A tryptophan on one of the target's strands, accompanied by a second tryptophan and a tyrosine, gave this site its aromatic character. The target was a bacterial protein with a cyclophilin-like fold, and the binder was a helical minibinder of 66 residues. All structures and outcomes described here were predicted by computation, and none was measured.

Target sequence: MPDTVRLSIDYQTFEIALYDNATTRAMCAALPQTIAMTRWGGEYYGSFSTRIAVDSDRRSDFQPGEVALWPAGNAFCIFFGPTPVSTGETPRMASPGVAIGKIAGDIEALHEMDDDIVATLSK

Starting binder: SEEFEEEVKKIVKEESKEFMKYIDELREELKKAGFSDDEIEEILDKIIFNFMEKMRLFLRQVKALQ

Structure prediction before any mutation:
């Protein structure tokens, strides 16, 4: 399993530093993935084209720059700010999900993107 | 307009907060009724997914009216 994967949106490219769990291994085995994503507050989410195995270690609270699997929607999530269900200033997923990794570097461009985007995950 | 879009986003934010409060209350009611944790999670995941899809479609329809 690679240490990082590439996230491309329009002409922006991000590197994701991966955590190591059953979900990240399953996601990497299914790359490349092209995902239509919708903005929900400080989050983008969109369904993977194939079912991604769900690791047993789940949480609802995330940090800006973290990416995750939302099992309810088989969805890839990108967090960059508080979501409508956040209890404070940090991102919160609508139901418990699996942390995949964290974007390395600056994420400010995510705040300025459209309500609907198309993201590509690749090795 | 930009002002209209901001008002719609405020509405979605408030509806989402109220919805998740309802979800927390429902979780407790299902526990009291004797449902297992697995049954509760399955029920709630379906309800939450459907709410998120309704909000997404609502936002797309509002945007199309502009």
């Amino acid at each position: 399993m690679p240490d990082t994967v590439r996230l491309s949106i329009d002409y922006q490219t991000f590197e994701i530093a991966l955590y190591d769990n059953a979900t990240t291994r399953a996601m990497c085995a299914a790359l490349p993935q092209t995902i239509a994503m919708t903005r929900w507050g400080g989050e983008y989410y969109g369904s993977f084209s194939t079912r991604i195995a769900v690791d047993s270690d789940r949480r609802s609270d995330f940090q800006p720059g973290e990416v995750a699997l939302w099992p309810a929607g088989n969805a890839f999530c990108i967090f960059f700010g508080p979501t409508p269900v956040s209890t404070g200033e940090t991102p919160r997923m609508a139901s418990p999900g699996v942390a995949i990794g964290k974007i390395a570097g600056d994420i400010e461009a995510l705040h300025e993107m459209d309500d609907d985007i198309v993201a590509t995950l690749s090795k | 307009s930009e002002e209209f879009e901001e008002e719609v986003k405020k509405i979605v934010k408030e509806e989402s907060k109220e919805f998740m409060k309802y979800i927390d209350e429902l979780r407790e009611e299902l526990k009291k009724a004797g449902f297992s944790d697995d049954e509760i999670e399955e029920i709630l995941d379906k309800i939450i997914f459907n709410f998120m899809e309704k909000m997404r479609l609502f936002l797309r329809q509002v945007k199309a009216l502009q």

The binder's first helix lay against the target loop carrying Pro84 and Val85. Its second helix ran across the target's Trp40, Tyr45 and Trp70 and the loops around Ala72 and Ser95.

## Step 1

In K17Q/I48T/M52V, the binder's Lys17 had grazed the target's Pro84, Ile48 had rested on Ala94, and Met52 had covered Trp40, Tyr45 and Trp70. The mutations left a stronger predicted binder and were carried forward. Gln17 hydrogen-bonded to the backbone of the target's Pro84 and Ser86, Thr48 reached Ser95 as well as Ala94, and Val52 kept all three aromatic partners. The binder's Glu53 also gained a hydrogen bond to the target's Tyr45. Shorter side chains may have let the helix settle closer, though no mutation could be credited alone.

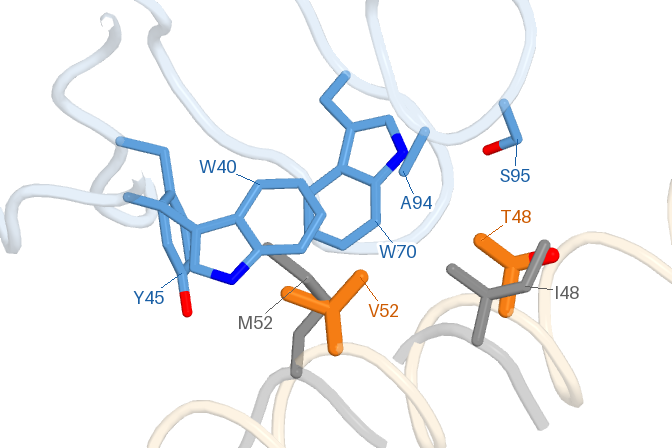
M52V and I48T beside the target's Trp40, Tyr45, Trp70, Ala94 and Ser95, with old side chains gray, new ones orange and target residues blue. The close-ups each come from a single predicted structure, whose polar contacts are dashed; some don't hold up in repeat predictions, and the text doesn't count them.

## Step 2

T48A trimmed the threonine lying against the target's Ala94 and Ser95. In the predictions, it appeared to compromise binding severely and was dropped. The variant could not be placed reliably, suggesting that alanine was too small to fill this spot.

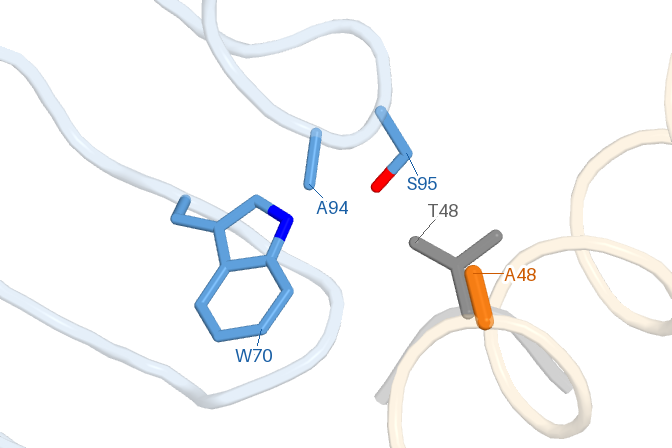
T48A laid onto the earlier pose, near the target's Trp70, Ala94 and Ser95.

## Step 3

K10Q/K54M replaced two binder lysines that had no lasting contact with the target. The target was then predicted to be bound better than by the best design so far, and both mutations stayed. Neither new residue made a steady contact, so the interface did not explain the gain.

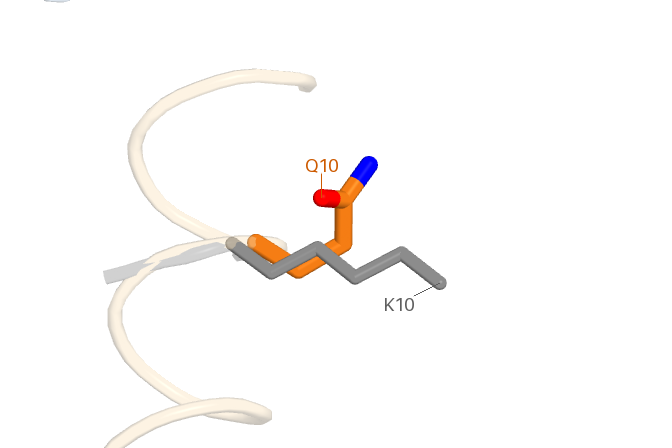
K10Q, with no target residue close enough to draw.

## Step 4

E41Q/L59K changed the binder's Glu41, salt-bridged to the target's Arg58, and Leu59, which only brushed Trp40. The variant behaved as an improved binder in the model and became the best design so far. Lys59 hydrogen-bonded to the backbone of the target's Arg39, while Gln41 scarcely reached Arg58, and the binder's Val12 and Met55 lost their packing on Trp40. The new backbone bond may have outweighed these losses.

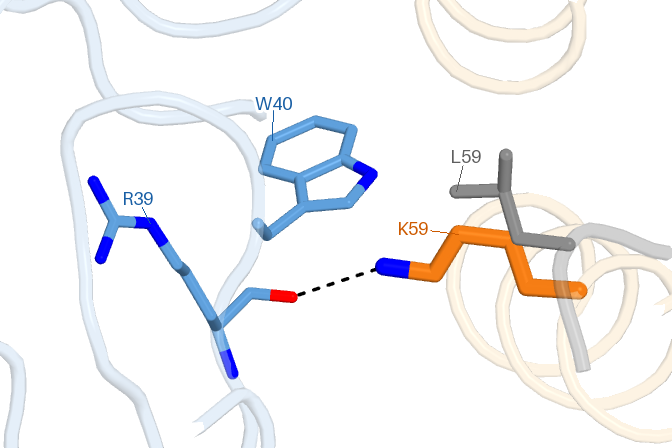
L59K beside the target's Arg39 and Trp40.

## Step 5

In K13W/Q17N/F49M, the binder's Lys13 had skimmed the target's Pro84, Gln17 had bonded to that loop's backbone, and Phe49 had sat on Trp70, Ala72 and Gly73. Much predicted affinity was lost, and the variant was discarded. Trp13 packed on the target's Gly41, Thr83 and Pro84, and the binder's Gln41 reached Pro96. However, Asn17 made neither backbone bond, Met49 missed Gly73, and the binder's Glu53 let go of the target's Tyr45. The extra packing apparently could not make up for these losses.

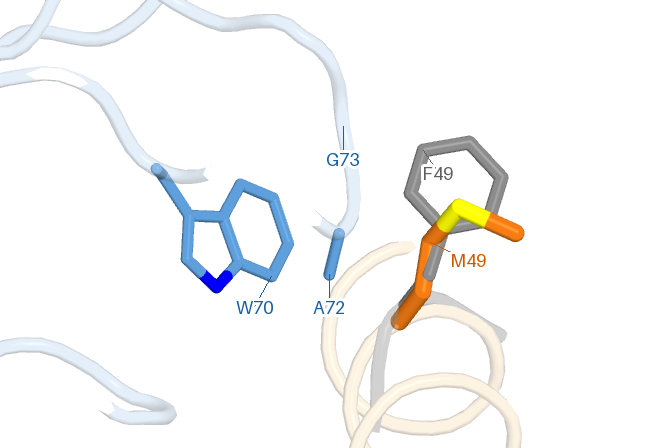
F49M beside the target's Trp70, Ala72 and Gly73.

## Step 6

D45Y replaced a binder aspartate that had formed a salt bridge with the target's Arg58, packed on Ala72 and hydrogen-bonded to Ser95. The result was likely a far poorer binder than the best design so far and was set aside. The tyrosine packed on the target's Arg58, Ala72, Ser95 and Pro96, hydrogen-bonding to Arg58 and the Pro96 backbone. Despite touching more, it lacked the charge and the Ser95 bond, which suggested that a compact acid suited this polar spot better.

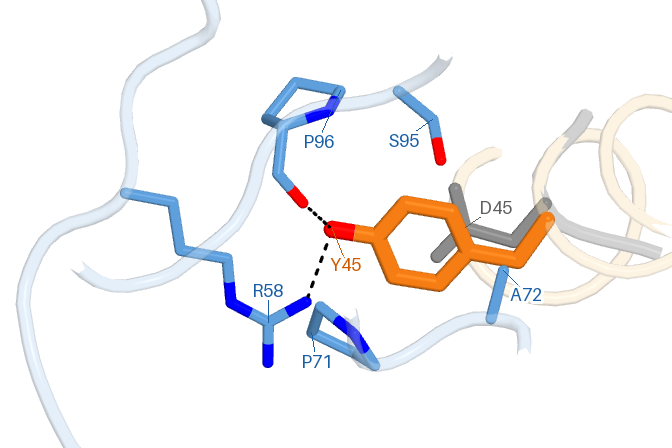
D45Y among the target's Arg58, Pro71, Ala72, Ser95 and Pro96.

## Step 7

D45L/R56L changed the same aspartate and the binder's Arg56, which had leaned on the target's Thr38. The pair left a much weaker predicted binder and was not kept. No dependable pose emerged. Leucine could offer Arg58 and Ser95 no polar partner, although losing Arg56 may also have mattered.

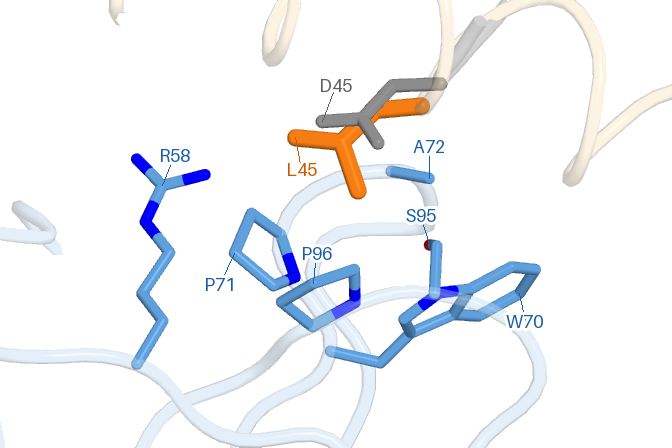
D45L near the target's Arg58, Trp70, Ala72 and Ser95.

## Step 8

V12L/D45N altered the binder's Val12, packed on the target's Pro84, and again Asp45, the partner of Arg58, Ala72 and Ser95. Modelled binding appeared to suffer greatly, and the pair was dropped. Asn45 kept Ala72 and Ser95 but lost the salt bridge, Leu12 hardly met Pro84, and the binder's Gln41 picked up Pro96. Since asparagine has nearly the shape of aspartate, charge was a plausible cause, but V12L was not ruled out.

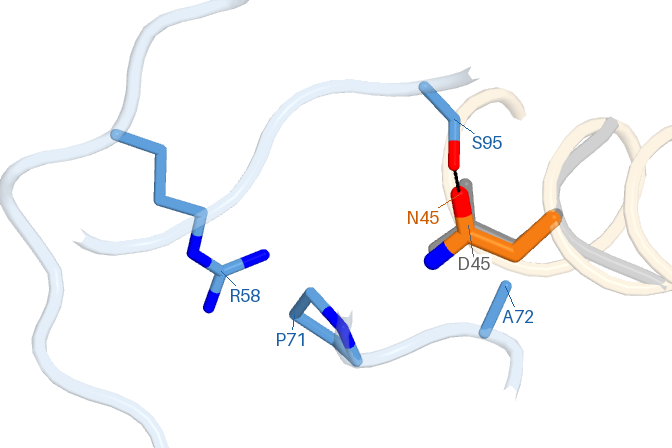
D45N beside the target's Arg58, Pro71, Ala72 and Ser95.

## Step 9

S16H/T48F enlarged the binder's Ser16, which had touched the target's Pro84, and Thr48, which had touched Ala94 and Ser95. The target was expected to be bound far worse than by the best design so far, which stood. His16 packed on the target's Val85 and bonded to the Ala94 backbone, while Phe48 kept only Ser95. The binder's Gln17 lost its backbone bonds and Asp45 its salt bridge, as though the rings had wedged the helices out of place.

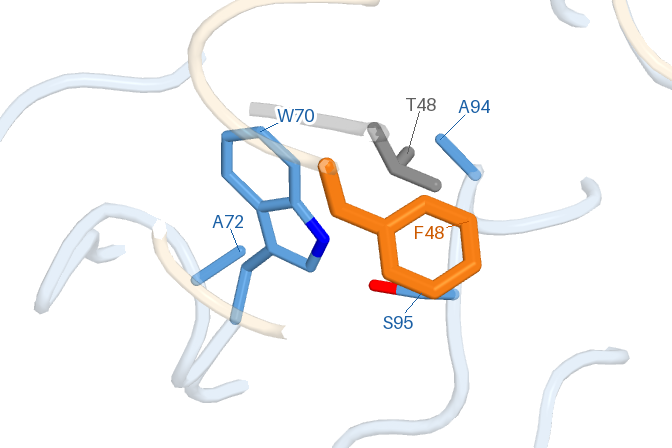
T48F near the target's Trp70, Ala72, Ala94 and Ser95.

## Step 10

K13L/F49Y changed the binder's Lys13, at the fringe of the target's Pro84, and Phe49, seated on Trp70, Ala72 and Gly73. In the model, the variant behaved about like the best design so far and was not adopted. Leu13 packed on Pro84, and Tyr49 kept the phenylalanine's partners, so the added hydroxyl seemed to be tolerated.

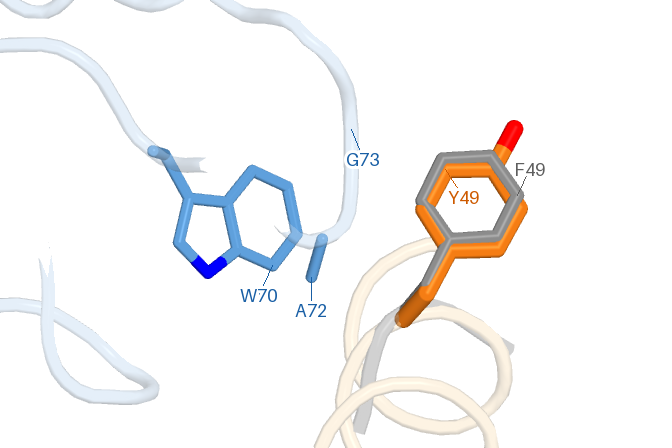
F49Y against the target's Trp70, Ala72 and Gly73.

## Step 11

Q41E/V52M restored two starting residues, replacing Gln41, barely in reach of the target's Arg58, and Val52, on the aromatic cluster. Predicted affinity fell, and the reversions were discarded. Glu41 regained its salt bridge and Met52 added the target's Ala94, but the binder's Val12 lost Pro84 and Gln17 lost its backbone bonds. The longer methionine may have lifted the first helix off that loop.

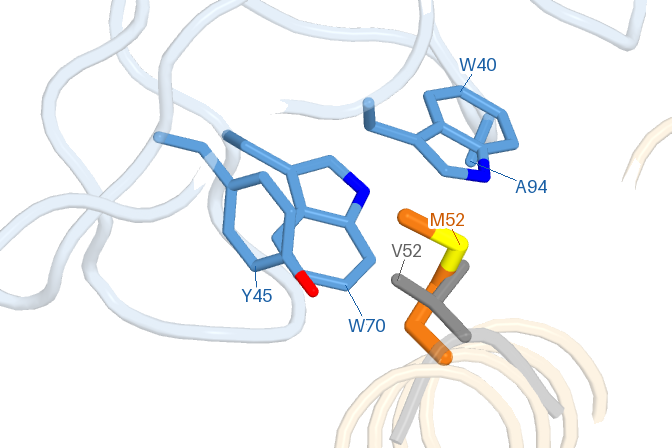
V52M beside the target's Trp40, Tyr45, Trp70 and Ala94.

## Step 12

S16K/R56F replaced the binder residues resting on the target's Pro84 and Thr38, respectively. This was likely a much poorer binder, and the best design so far remained. The model found no convincing arrangement. Lysine may have crowded the loop, or phenylalanine may have stood in badly for the flexible arginine.

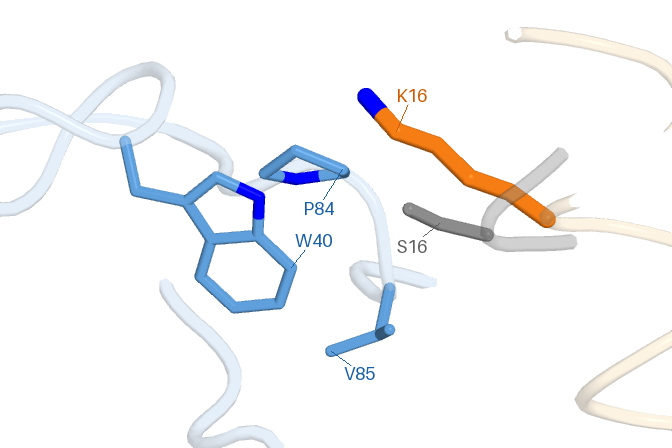
S16K near the target's Trp40, Pro84 and Val85.

## Step 13

Q17L/D45L/V52I changed the binder's contacts with the target's Pro84 and Ser86 backbone, with Arg58, Ala72 and Ser95, and with the aromatic cluster. It left a far weaker predicted binder and was abandoned. The pose was uncertain. Removing polar anchors from both helices could have sufficed, so little was learned about Ile52.

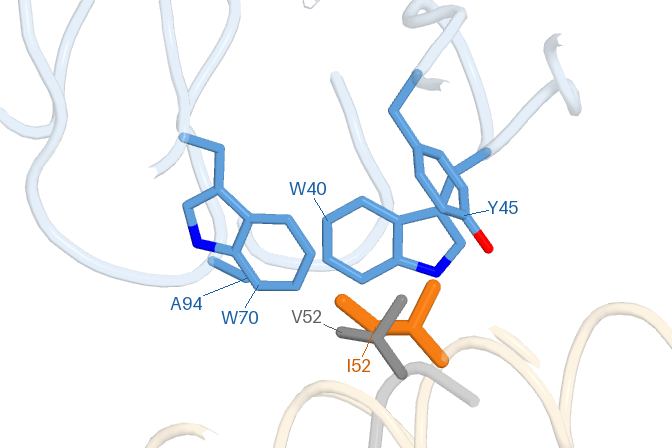
V52I near the target's Trp40, Tyr45, Trp70 and Ala94.

## Step 14

T48I/M54E changed the binder's Thr48, on the target's Ala94 and Ser95, and Met54, which had no steady partner. The pair appeared neutral for predicted binding and was not carried forward. Ile48, branched near the backbone like threonine, kept both contacts, and Glu54 made no steady one. The binder's Gln41 gained the target's Pro96, while Asp45 lost its salt bridge, suggesting that this bridge alone did not explain the aspartate's value.

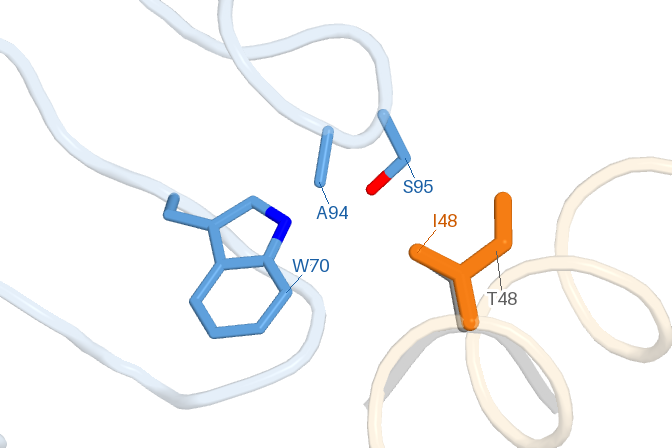
T48I beside the target's Trp70, Ala94 and Ser95.

## Step 15

S16A removed the hydroxyl from the binder serine lying on the target's Pro84. The target was predicted to be bound better than by the best design so far, and the mutation was kept. Ala16 still packed on Pro84, and the binder's Val12 and Met55 returned to Trp40. Small, nonpolar and helix-favoring, alanine probably seated more snugly against the proline ring.

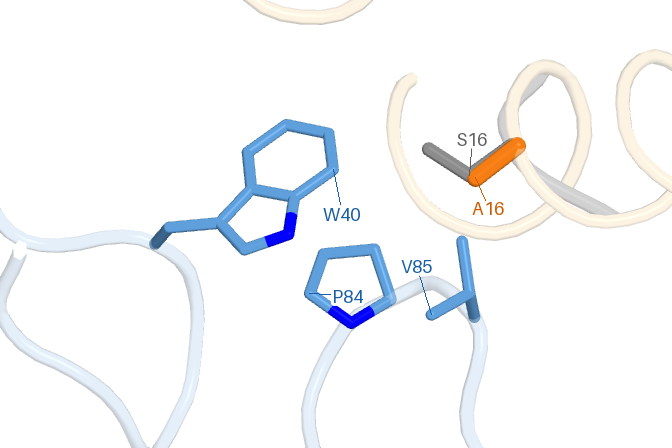
S16A beside the target's Trp40, Pro84 and Val85.

## Step 16

T48E/M55L replaced the binder's Thr48, against the target's Ala94 and Ser95, and Met55, against Trp40. The variant behaved as a badly compromised binder in the model and was dropped. It had no trustworthy pose. Burying a charge at position 48 may have been costly, though leucine might also have fitted Trp40 poorly.

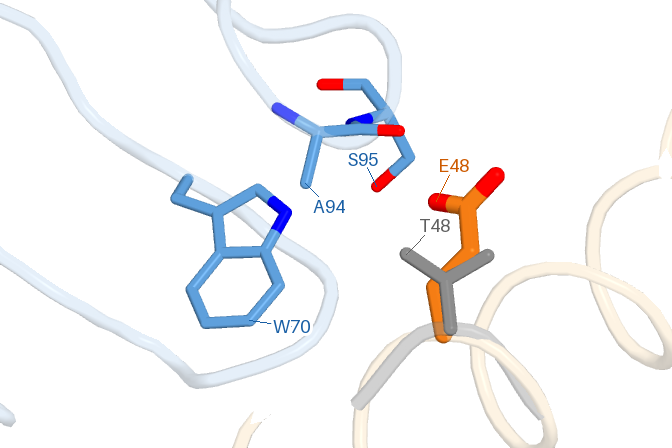
T48E laid onto the earlier pose, near the target's Trp70, Ala94 and Ser95.

## Step 17

In Q41K/F51M/E53Q, the binder's Gln41 had grazed the target's Arg58 and Pro96, Phe51 had grazed Trp40, and Glu53 had hydrogen-bonded to Tyr45. Predicted affinity dropped sharply, and the mutations were discarded. No binding mode could be assigned with confidence. Repulsion between Lys41 and the target's Arg58, or a weakened bond to Tyr45, might have contributed.

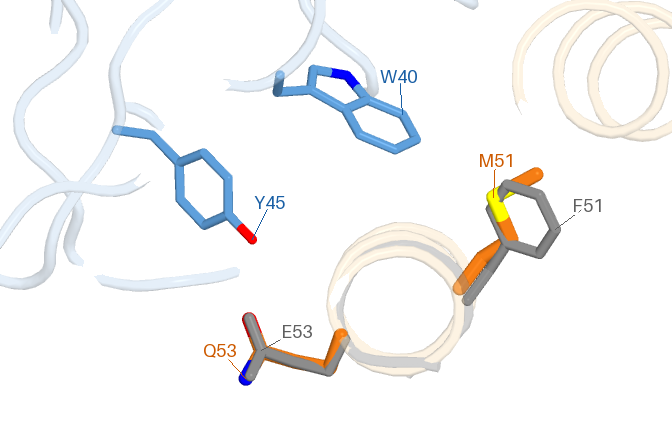
E53Q and F51M laid onto the earlier pose, near the target's Trp40 and Tyr45.

## What the target wanted

The best design overall came from step 15 and carried K10Q/S16A/Q17 in place of the starting residues at positions 10, 16 and 17, together with E41Q/I48T/M52V/K54M/L59K. It was predicted to bind far better than the start, with a confidently modelled interface.

Final binder: SEEFEEEVKQIVKEEAQEFMKYIDELREELKKAGFSDDEIQEILDKITFNFVEMMRLFKRQVKALQ

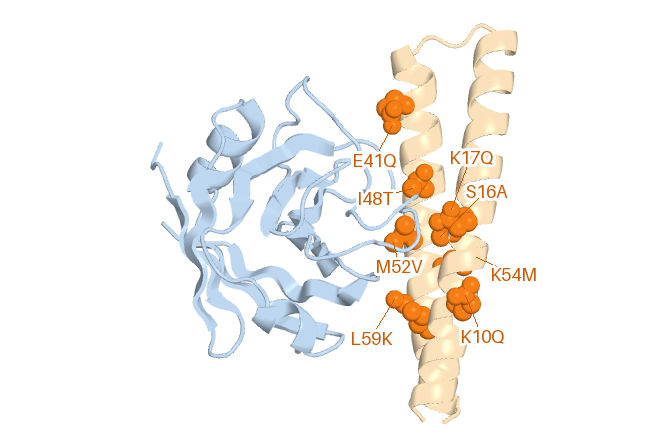
The final complex, with the target pale blue, the binder pale orange and side chains differing from the start as orange spheres.

The predictions favored compact side chains at the center: binder Val52 on the target's aromatic cluster, threonine or isoleucine at 48 against Ala94 and Ser95, and Ala16 on Pro84. Around them, binder position 49 suited an aromatic ring on the target's Trp70, while Val12 and Met55 covered Trp40 and Met20 covered Val85.

The favored polar anchors were binder Asp45 facing the target's Arg58 and Ser95, Gln17 on the backbone of Pro84 and Ser86, Glu53 on Tyr45, and Lys59 on the Arg39 backbone. The binder's Arg56 lay on the target's Thr38, and Arg60 and Lys63, never varied, formed salt bridges with Asp116 and Asp115.

The predictions argued most directly against alanine at binder position 48 and tyrosine at 45. With less certainty, because the mutations came in groups, they also disfavored other replacements of Asp45, bulk at 16, a ring or charge at 48, and the loss of Gln17 or Arg56.